The target is a fungal NADPH-dependent FMN reductase-like domain-containing protein.

Target sequence: MPQKIALVSCSTRNPRLNPFITQYIQNTLTPHLPPTHTLEIIDLADQHLPLYDEPAIPSKLPPDNPTPHYVHDHTKAWSARVSQYDAFIFVTPQYNWSIPASLKNALDYLYYEWKGKAAGIVSFGGRGGGKAADHLKGVLSGLRMRIAETSPGLVIHGQMMDDCLSNGEVKAEDREEWEKAGVAGEIQKMFAEVVAEMN

Starting nanobody, numbered sequentially along the chain: QVQLVESGGGMVQPGGSLRLSCAASGFNAKEGSESWVRRAPGKGPEWVSTIWPKVIIQSYAESVEGRFTISRDNAKNTLYLQMNSLKPEDTALYYCAKHQDTRGTPITAYWGQGTQVTVSS

Computed backbone of the complex, before any changes:
């Protein structure tokens, strides 16, 4: 069976840079994908999760098959979706020195669907998003995920959102800057670490 | 034209060793990962190991960890799989695979023809 890796676009505001960064990460990683593995994008904005509203603590649900035991249809759908993947790479901006509320909310809905799975973190921000990456490591550790040691941070600049909206993608000059800075190599290293943790 | 050619398979007793080779030629894409995949009779493809030469990282399926070693000779453009402590369940057709980098689209891995490994008493 192919091993499935989700590449998660984490913000939900409009407009936002996240989908363009996530596409850049997918394009960078595609030649490094083992032939028995797939890499699919999940955009949290498309999941339509309200602020956390389940009555039960997720870790109290049956570990083998928690999905039918959630109350709300949106939670059951999210649980079923996450359960299809063997690993997750979170592509997250830094908001207020941490991760976006949307990402924390999506993580908080579930427990066994995350537990034991490999995870990678790619952050981005004016200084690369390192605070968000550090906070996310704590959250994922609490969910018992197996987290890649390398956490690449992409430095973004003020024109990048407008450029992406105009061009439909991260422009070549910005991609070349990240390659010169060695971030593309760190992305490759992080990915190899995720694949290794998937076993 | 691109080509991957596996060799080194054969018949061996349990506990034995084999070294597989995969010679690559004709690739014009950016360097990417290189993998070994196996297909046992009646089963689908099973991932065995991958090497990422640029970052010098290797990973292995749990079933072969500690027994198999993936390596690469960059000068010869050849991928290797050293298989030690072989078990009957390692019996399979072993393929090497490599992607060509194609911007913006999912790419199909290129596969060799496979080399048969048979582990039996």
């Amino acid at each position: 069976m192919p091993q499935k890796i989700a590449l998660v676009s984490c913000s939900t505001r409009n407009p936002r840079l996240n989908p363009f960064i996530t596409q850049y990460i997918q394009n960078t990683l595609t030649p490094h994908l083992p032939p028995t593995h797939t890499l699919e994008i999940i955009d949290l904005a498309d999941q339509h999760l309200p602020l956390y509203d389940e009555p039960a603590i997720p870790s109290k649900l049956p570990p083998d098959n928690p999905t039918p035991h959630y109350v709300h249809d949106h939670t059951k759908a999210w649980s079923a979706r996450v359960s299809q993947y063997d690993a997750f790479i979170f592509v997250t901006p830094q908001y207020n020195w941490s991760i976006p509320a949307s990402l924390k909310n999506a993580l908080d809905y579930l427990y066994y669907e995350w537990k034991g799975k490999a995870a990678g973190i790619v952050s981005f921000g004016g200084r690369g998003g390192g605070k968000a990456a550090d906070h996310l490591k704590g959250v994922l550790s609490g969910l018992r995920m197996r987290i890649a040691e390398t956490s690449p941070g992409l430095v973004i600049h003020g024109q990048m959102m407008d450029d992406c909206l105009s061009n439909g993608e991260v422009k070549a000059e910005d991609r070349e800057e990240w390659e010169k800075a060695g971030v593309a190599g760190e992305i490759q290293k992080m990915f190899a670490e995720v694949v290794a943790e998937m076993n | 034209q691109v080509q991957l050619v596996e060799s080194g398979g054969g018949m061996v007793q349990p506990g034995g060793s084999l070294r597989l080779s995969c010679a690559a030629s004709g690739f014009n894409a950016k360097e990417g990962s290189e993998s070994w995949v196996r297909r046992a009779p009646g089963k689908g493809p099973e991932w065995v190991s991958t090497i990422w030469p640029k970052v010098i990282i290797q990973s292995y399926a749990e079933s072969v960890e500690g027994r198999f070693t993936i390596s690469r000779d960059n000068a010869k453009n050849t991928l290797y799989l050293q298989m030690n402590s072989l078990k009957p369940e390692d019996t399979a057709l072993y393929y090497c695979a490599k992607h060509q980098d194609t911007r913006g689209t999912p790419i199909t891995a290129y596969w060799g023809q496979g080399t048969q490994v048979t582990v039996s008493s």

All structures and binding effects here are computed rather than measured, and would need confirming by experiment.

## Variant 1

Predicted affinity following S35->G and I107->M turns out far lower than for the parent, the best design so far. The binder's S35 (CDR1) rests on target P35, and its I107 (CDR3) on target T30 and P31. The variant cannot be placed reliably; either edit may spoil the fit against these rigid prolines.

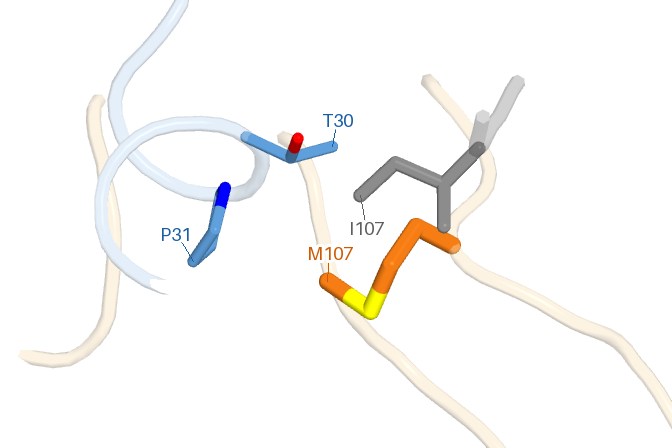
I107->M on the parent's pose, with the old side chain gray, the new one orange, and target T30 and P31 blue. Throughout, dashed lines are the polar contacts of just the one model drawn; only those that persist from model to model count as bonds in the text.

## Variant 2

Computationally, the binder carrying E31->R and S33->R binds far less favorably than the parent. In CDR1, E31 only grazes the target, but S33 lies against target H32 and hydrogen-bonds to the backbone at P31 and H32. No dependable pose emerges, and arginine may be too long for so close an approach.

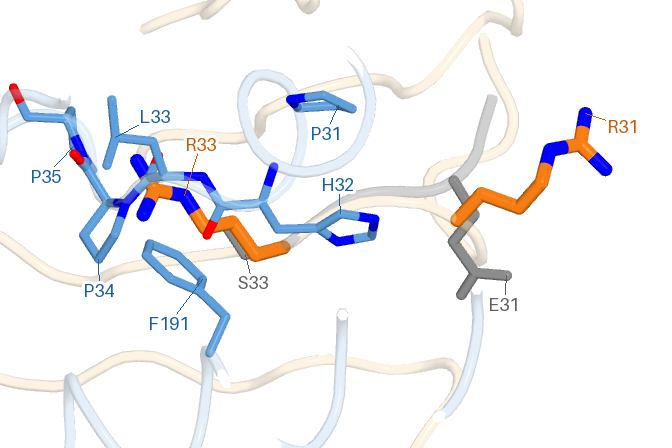
S33->R and E31->R on the parent's pose, with target P31 to P35 and F191.

## Variant 3

When W52->M and H99->N are introduced, the modelled complex is weaker. The binder's W52 (CDR2) bridges target loop residues H32 and P34 and helix residues A192 and V195. Its H99 (CDR3) touches target P31 and hydrogen-bonds to the backbone of L33. Smaller replacements may not reach as far, though their contacts are uncertain.

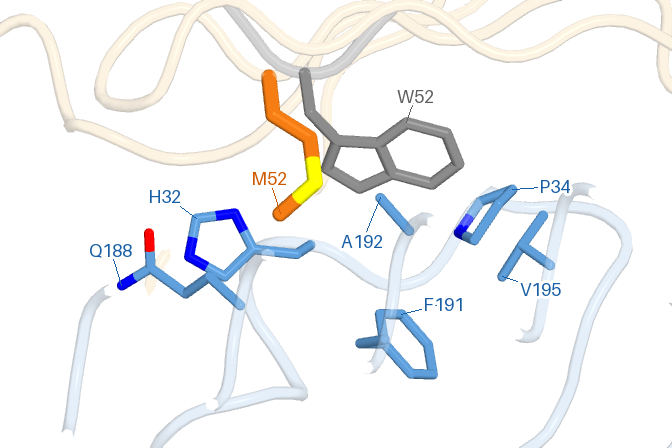
W52->M with target H32, P34, A192 and V195.

## Variant 4

Introduced into this binder, W52->T and D101->N are a predicted setback for binding, with no settled pose. D101 (CDR3) has no steady contact, so suspicion falls on W52. Threonine is probably too short to replace its broad ring or its hydrogen bond to the target's H32 backbone.

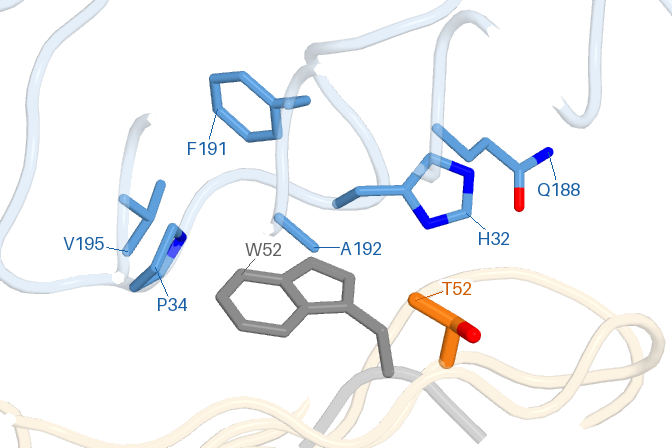
W52->T with target H32, P34, A192 and V195.

## Variant 5

Computed affinity following S33->Y and R103->G turns out much lower. The binder's R103 (CDR3) makes no lasting contact, whereas its S33 sits right against the target loop. The new geometry is unresolved, but crowding by tyrosine would agree with variant 2.

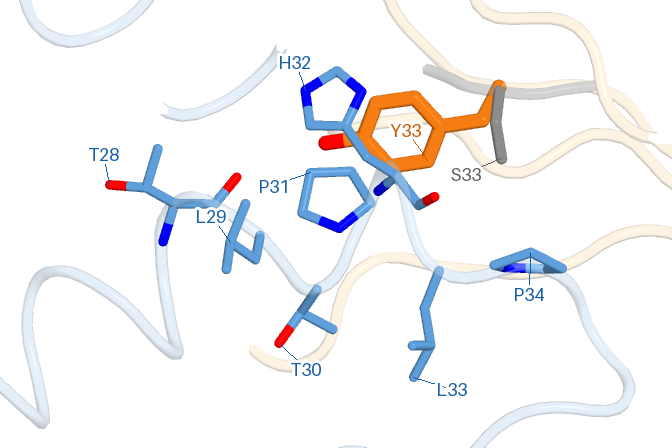
S33->Y on the parent's pose, with target T28 to P34.

## Variant 6

Computationally, the binder carrying W52->T and A109->G binds less favorably than the parent. Threonine again removes the bridging ring, while glycine may loosen CDR3 where A109 brushes target P35. No clear pose results, and the two effects cannot be separated.

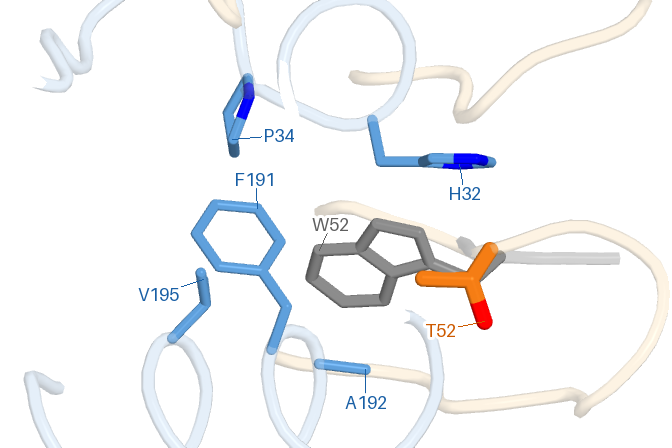
W52->T on the parent's pose, with target H32, P34, A192 and V195.

## Variant 7

When S33->W and W52->K are introduced, the predicted complex is far weaker and its arrangement unclear. Both original residues hold target H32. Tryptophan probably overfills the serine's space, and lysine brings a charge to the largely nonpolar patch of target P34, A192 and V195.

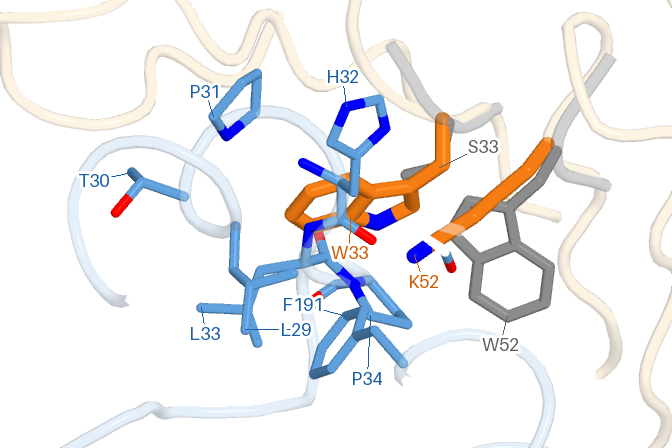
W52->K and S33->W on the parent's pose, with target L29 to P34, Q188 and F191.

## Variant 8

Together, W52->I and I57->S are a large setback for predicted binding. In the parent, I57 (CDR2) leans on target K189 and A192, beside the patch that W52 covers. The new contacts are unknown, but both edits shrink the nonpolar surface offered to this helix.

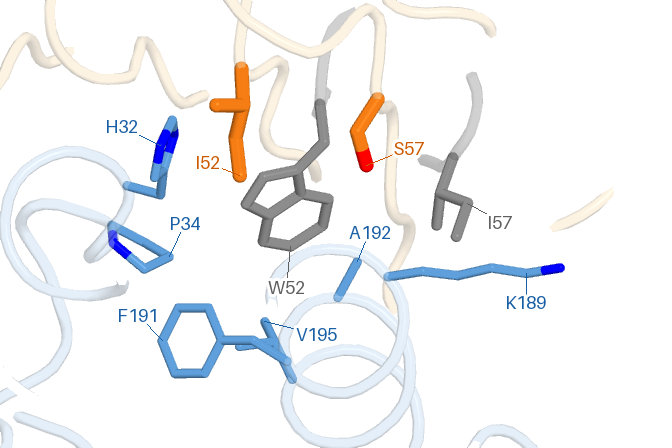
W52->I and I57->S with target H32, P34, K189 and A192.

## Variant 9

Expected affinity following R103->K and A109->G turns out lower, with no reliable pose. Lysine keeps the charge at a position lacking steady contacts, and the binder's A109 only skims target P35. The contacts do not explain this loss.

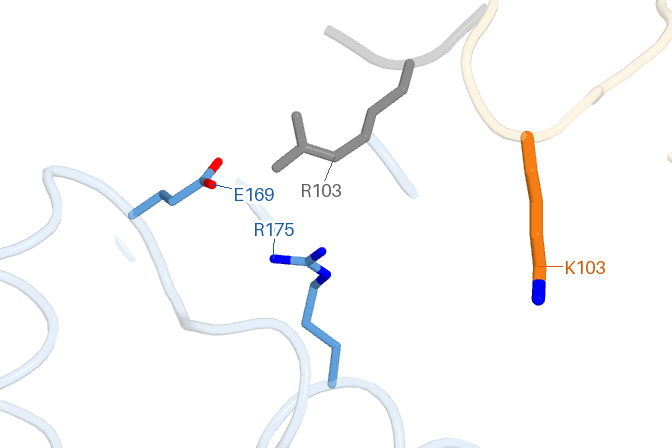
R103->K on the parent's pose, with target E169 and R175.

## Variant 10

Computationally, the binder carrying G32->Y and W52->Q binds much less favorably than the parent and finds no definite placement. Its G32 (CDR1) lies just within reach of target P31 and H32, where tyrosine may not fit. Glutamine can hydrogen-bond but lacks tryptophan's broad packing face.

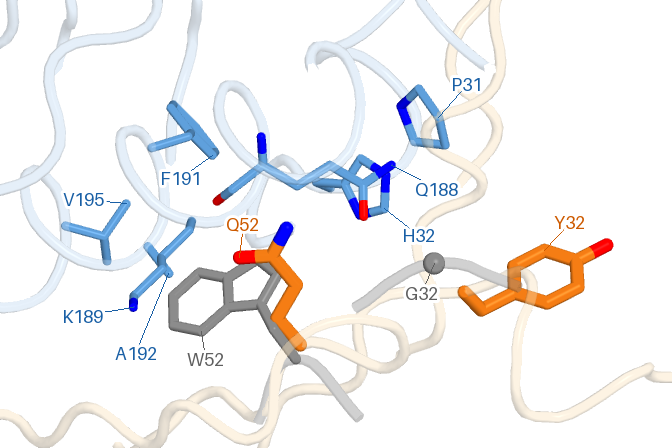
W52->Q and G32->Y on the parent's pose, with target P31, H32, A192 and V195.

## Variant 11

When S33->R and V55->K are introduced, the modelled complex is much weaker. The binder's V55 (CDR2) rests against target K189, so lysine could add charge repulsion to the suspected crowding at binder position 33. The pose is too uncertain to confirm either.

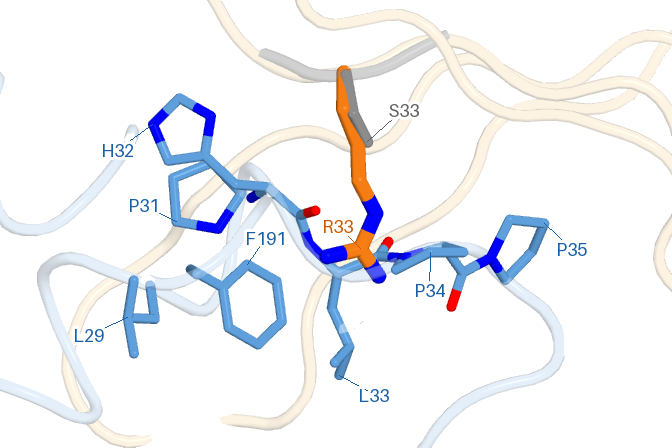
S33->R on the parent's pose, with target L29, P31 to P35 and F191.

## Variant 12

In this binder, S33->Y and D101->Q are a major predicted setback. The variant has no convincing pose, but as in variant 5, tyrosine accompanies an edit at a residue without stable contacts. The repetition points to bulk against target P31 and H32 as the likely problem.

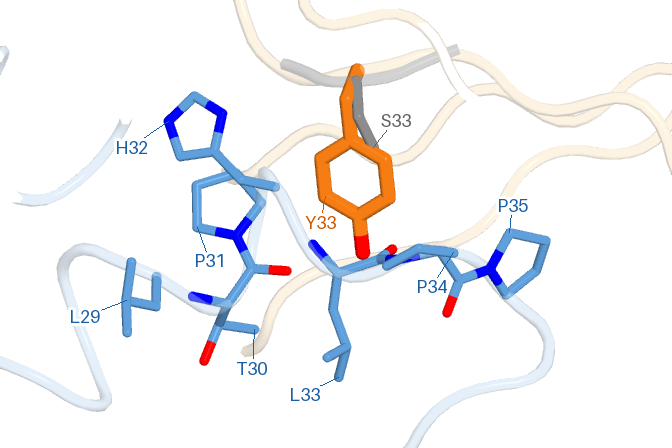
S33->Y on the parent's pose, with target L29 to P35.

## Variant 13

Predicted affinity following S35->E and D101->E turns out far lower. The second edit preserves charge, while the first puts a longer, charged side chain where serine meets target P35. Burying a carboxylate against proline would be costly, although its actual position is undetermined.

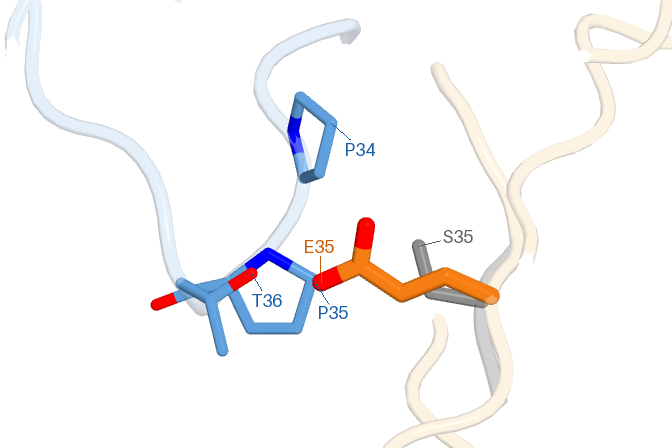
S35->E on the parent's pose, with target P34, P35 and T36.

## Variant 14

Computationally, the binder carrying W52->I and K54->G binds far less favorably than the parent, without a trustworthy pose. Its K54 (CDR2) hardly reaches target Q188. Isoleucine, though hydrophobic, probably cannot span the target's loop and helix as tryptophan does, and glycine may also slacken CDR2.

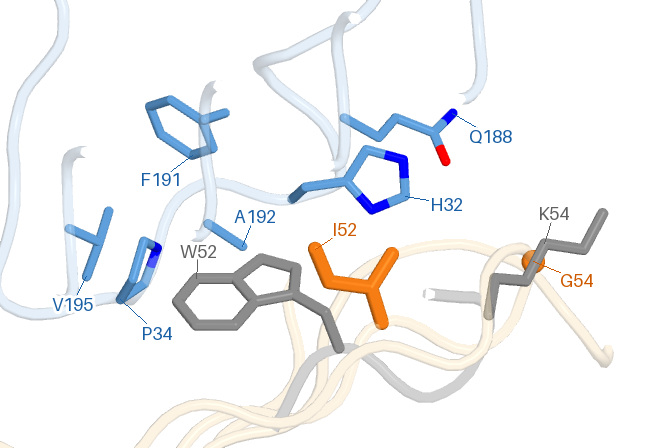
W52->I and K54->G with target H32, P34, Q188 and A192.

## Variant 15

When T50->L and I107->N are introduced, the computed complex is far weaker and poorly defined. Leucine may crowd target P34, which the binder's T50 (CDR2) already touches. Polar asparagine may also suit target T30 and P31 less well than isoleucine does. The starting design remains the parent.

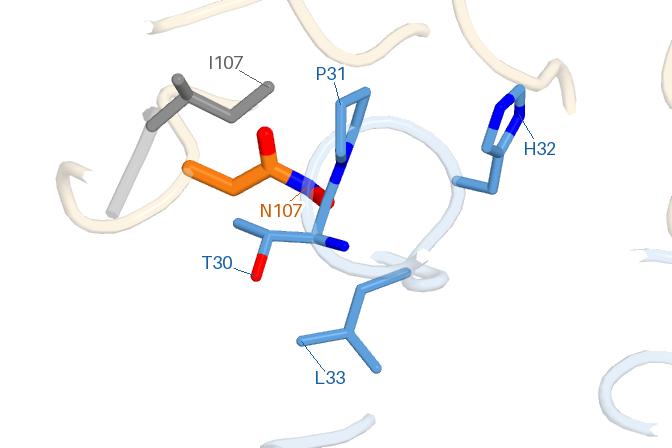
I107->N with target T30 to L33.

## Variant 16

Introduced together, K54->I and H99->P are an improvement for predicted binding, and both carry forward into the new parent. The binder's I54 grazes target Q188, as lysine does. Its P99 keeps the contact with target P31 but gives up the hydrogen bond to target L33, against which binder I107 now packs. Proline may stiffen CDR3 in a useful shape, but neither edit is tested alone.

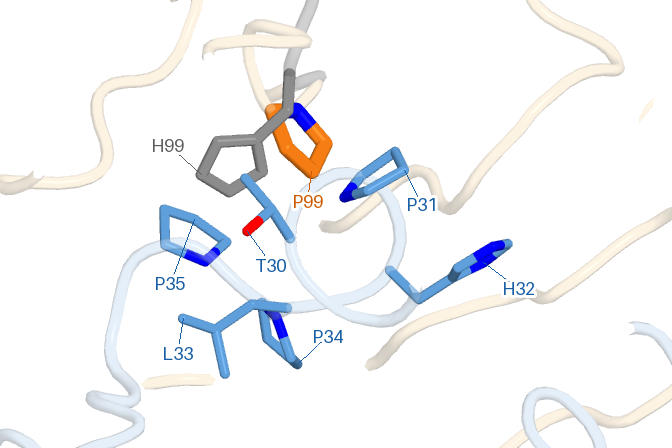
H99->P with target T30 to P35.

## Variant 17

Predicted affinity following V55->S and I57->S turns out far higher than for the new parent, and both edits are kept. The binder's S55 retains valine's contact with target K189 and also lies against Q188, hydrogen-bonding to it through both side chain and backbone. Its S57 only skims target A192, where isoleucine packs in the parent.

Elsewhere, binder W52 gains contact with target Q188 and F191, and the backbone of binder S33 switches its hydrogen bond from target P31 to H32. Binder S35 and T50 lose their contacts with target P35 and P34. Small polar side chains may let CDR2 settle closer to target Q188. I57->S also appears in variant 8, suggesting that the loss there owes more to W52->I, though the backgrounds differ.

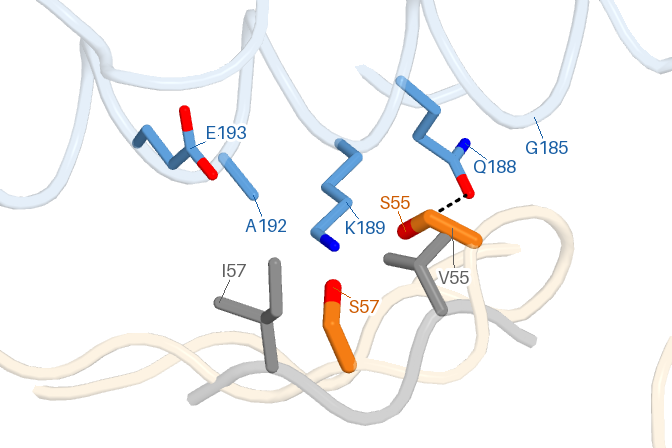
V55->S and I57->S with target G185, Q188, K189, A192 and E193.

## What the target asks of a binder

The best design carries K54->I, V55->S, I57->S and H99->P, and is predicted to bind far better than the start, with a confidently modelled interface.

Final sequence: QVQLVESGGGMVQPGGSLRLSCAASGFNAKEGSESWVRRAPGKGPEWVSTIWPISISQSYAESVEGRFTISRDNAKNTLYLQMNSLKPEDTALYYCAKPQDTRGTPITAYWGQGTQVTVSS

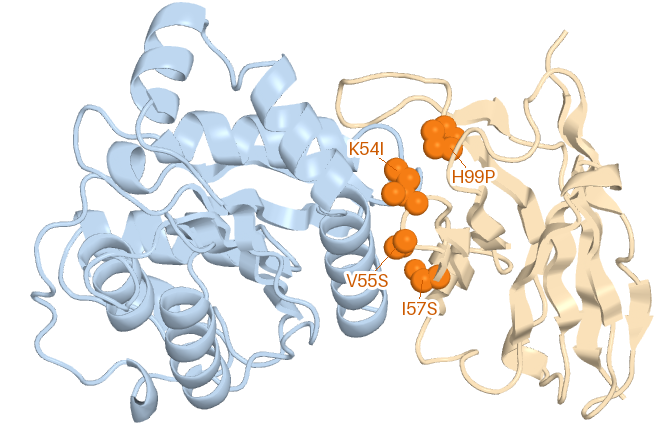
The final complex, with the target pale blue, the binder pale orange and the side chains that differ from the start as orange spheres.

The predictions favor a binder that holds both the target's P31 to T36 loop and its helix around Q188 to V195. Tryptophan at binder position 52 bridges the two. Along the loop, the binder uses a small, hydrogen-bonding S33 against target H32, and nonpolar A97, P99, I107, A109 and W111 around target P31 and P35. Framework residues V37 and W47 cover target T36.

At the helix, the favored binder has I54 and S55 packing against and hydrogen-bonding to target Q188, with a small S57 nearby. The predictions disfavor replacing binder W52, adding bulk at 33, or placing glycine or glutamate at 35, lysine at 55, methionine or asparagine at 107, or glycine at 109. Because every edit is tested in a pair, these preferences are inferences, best supported at positions 33 and 52.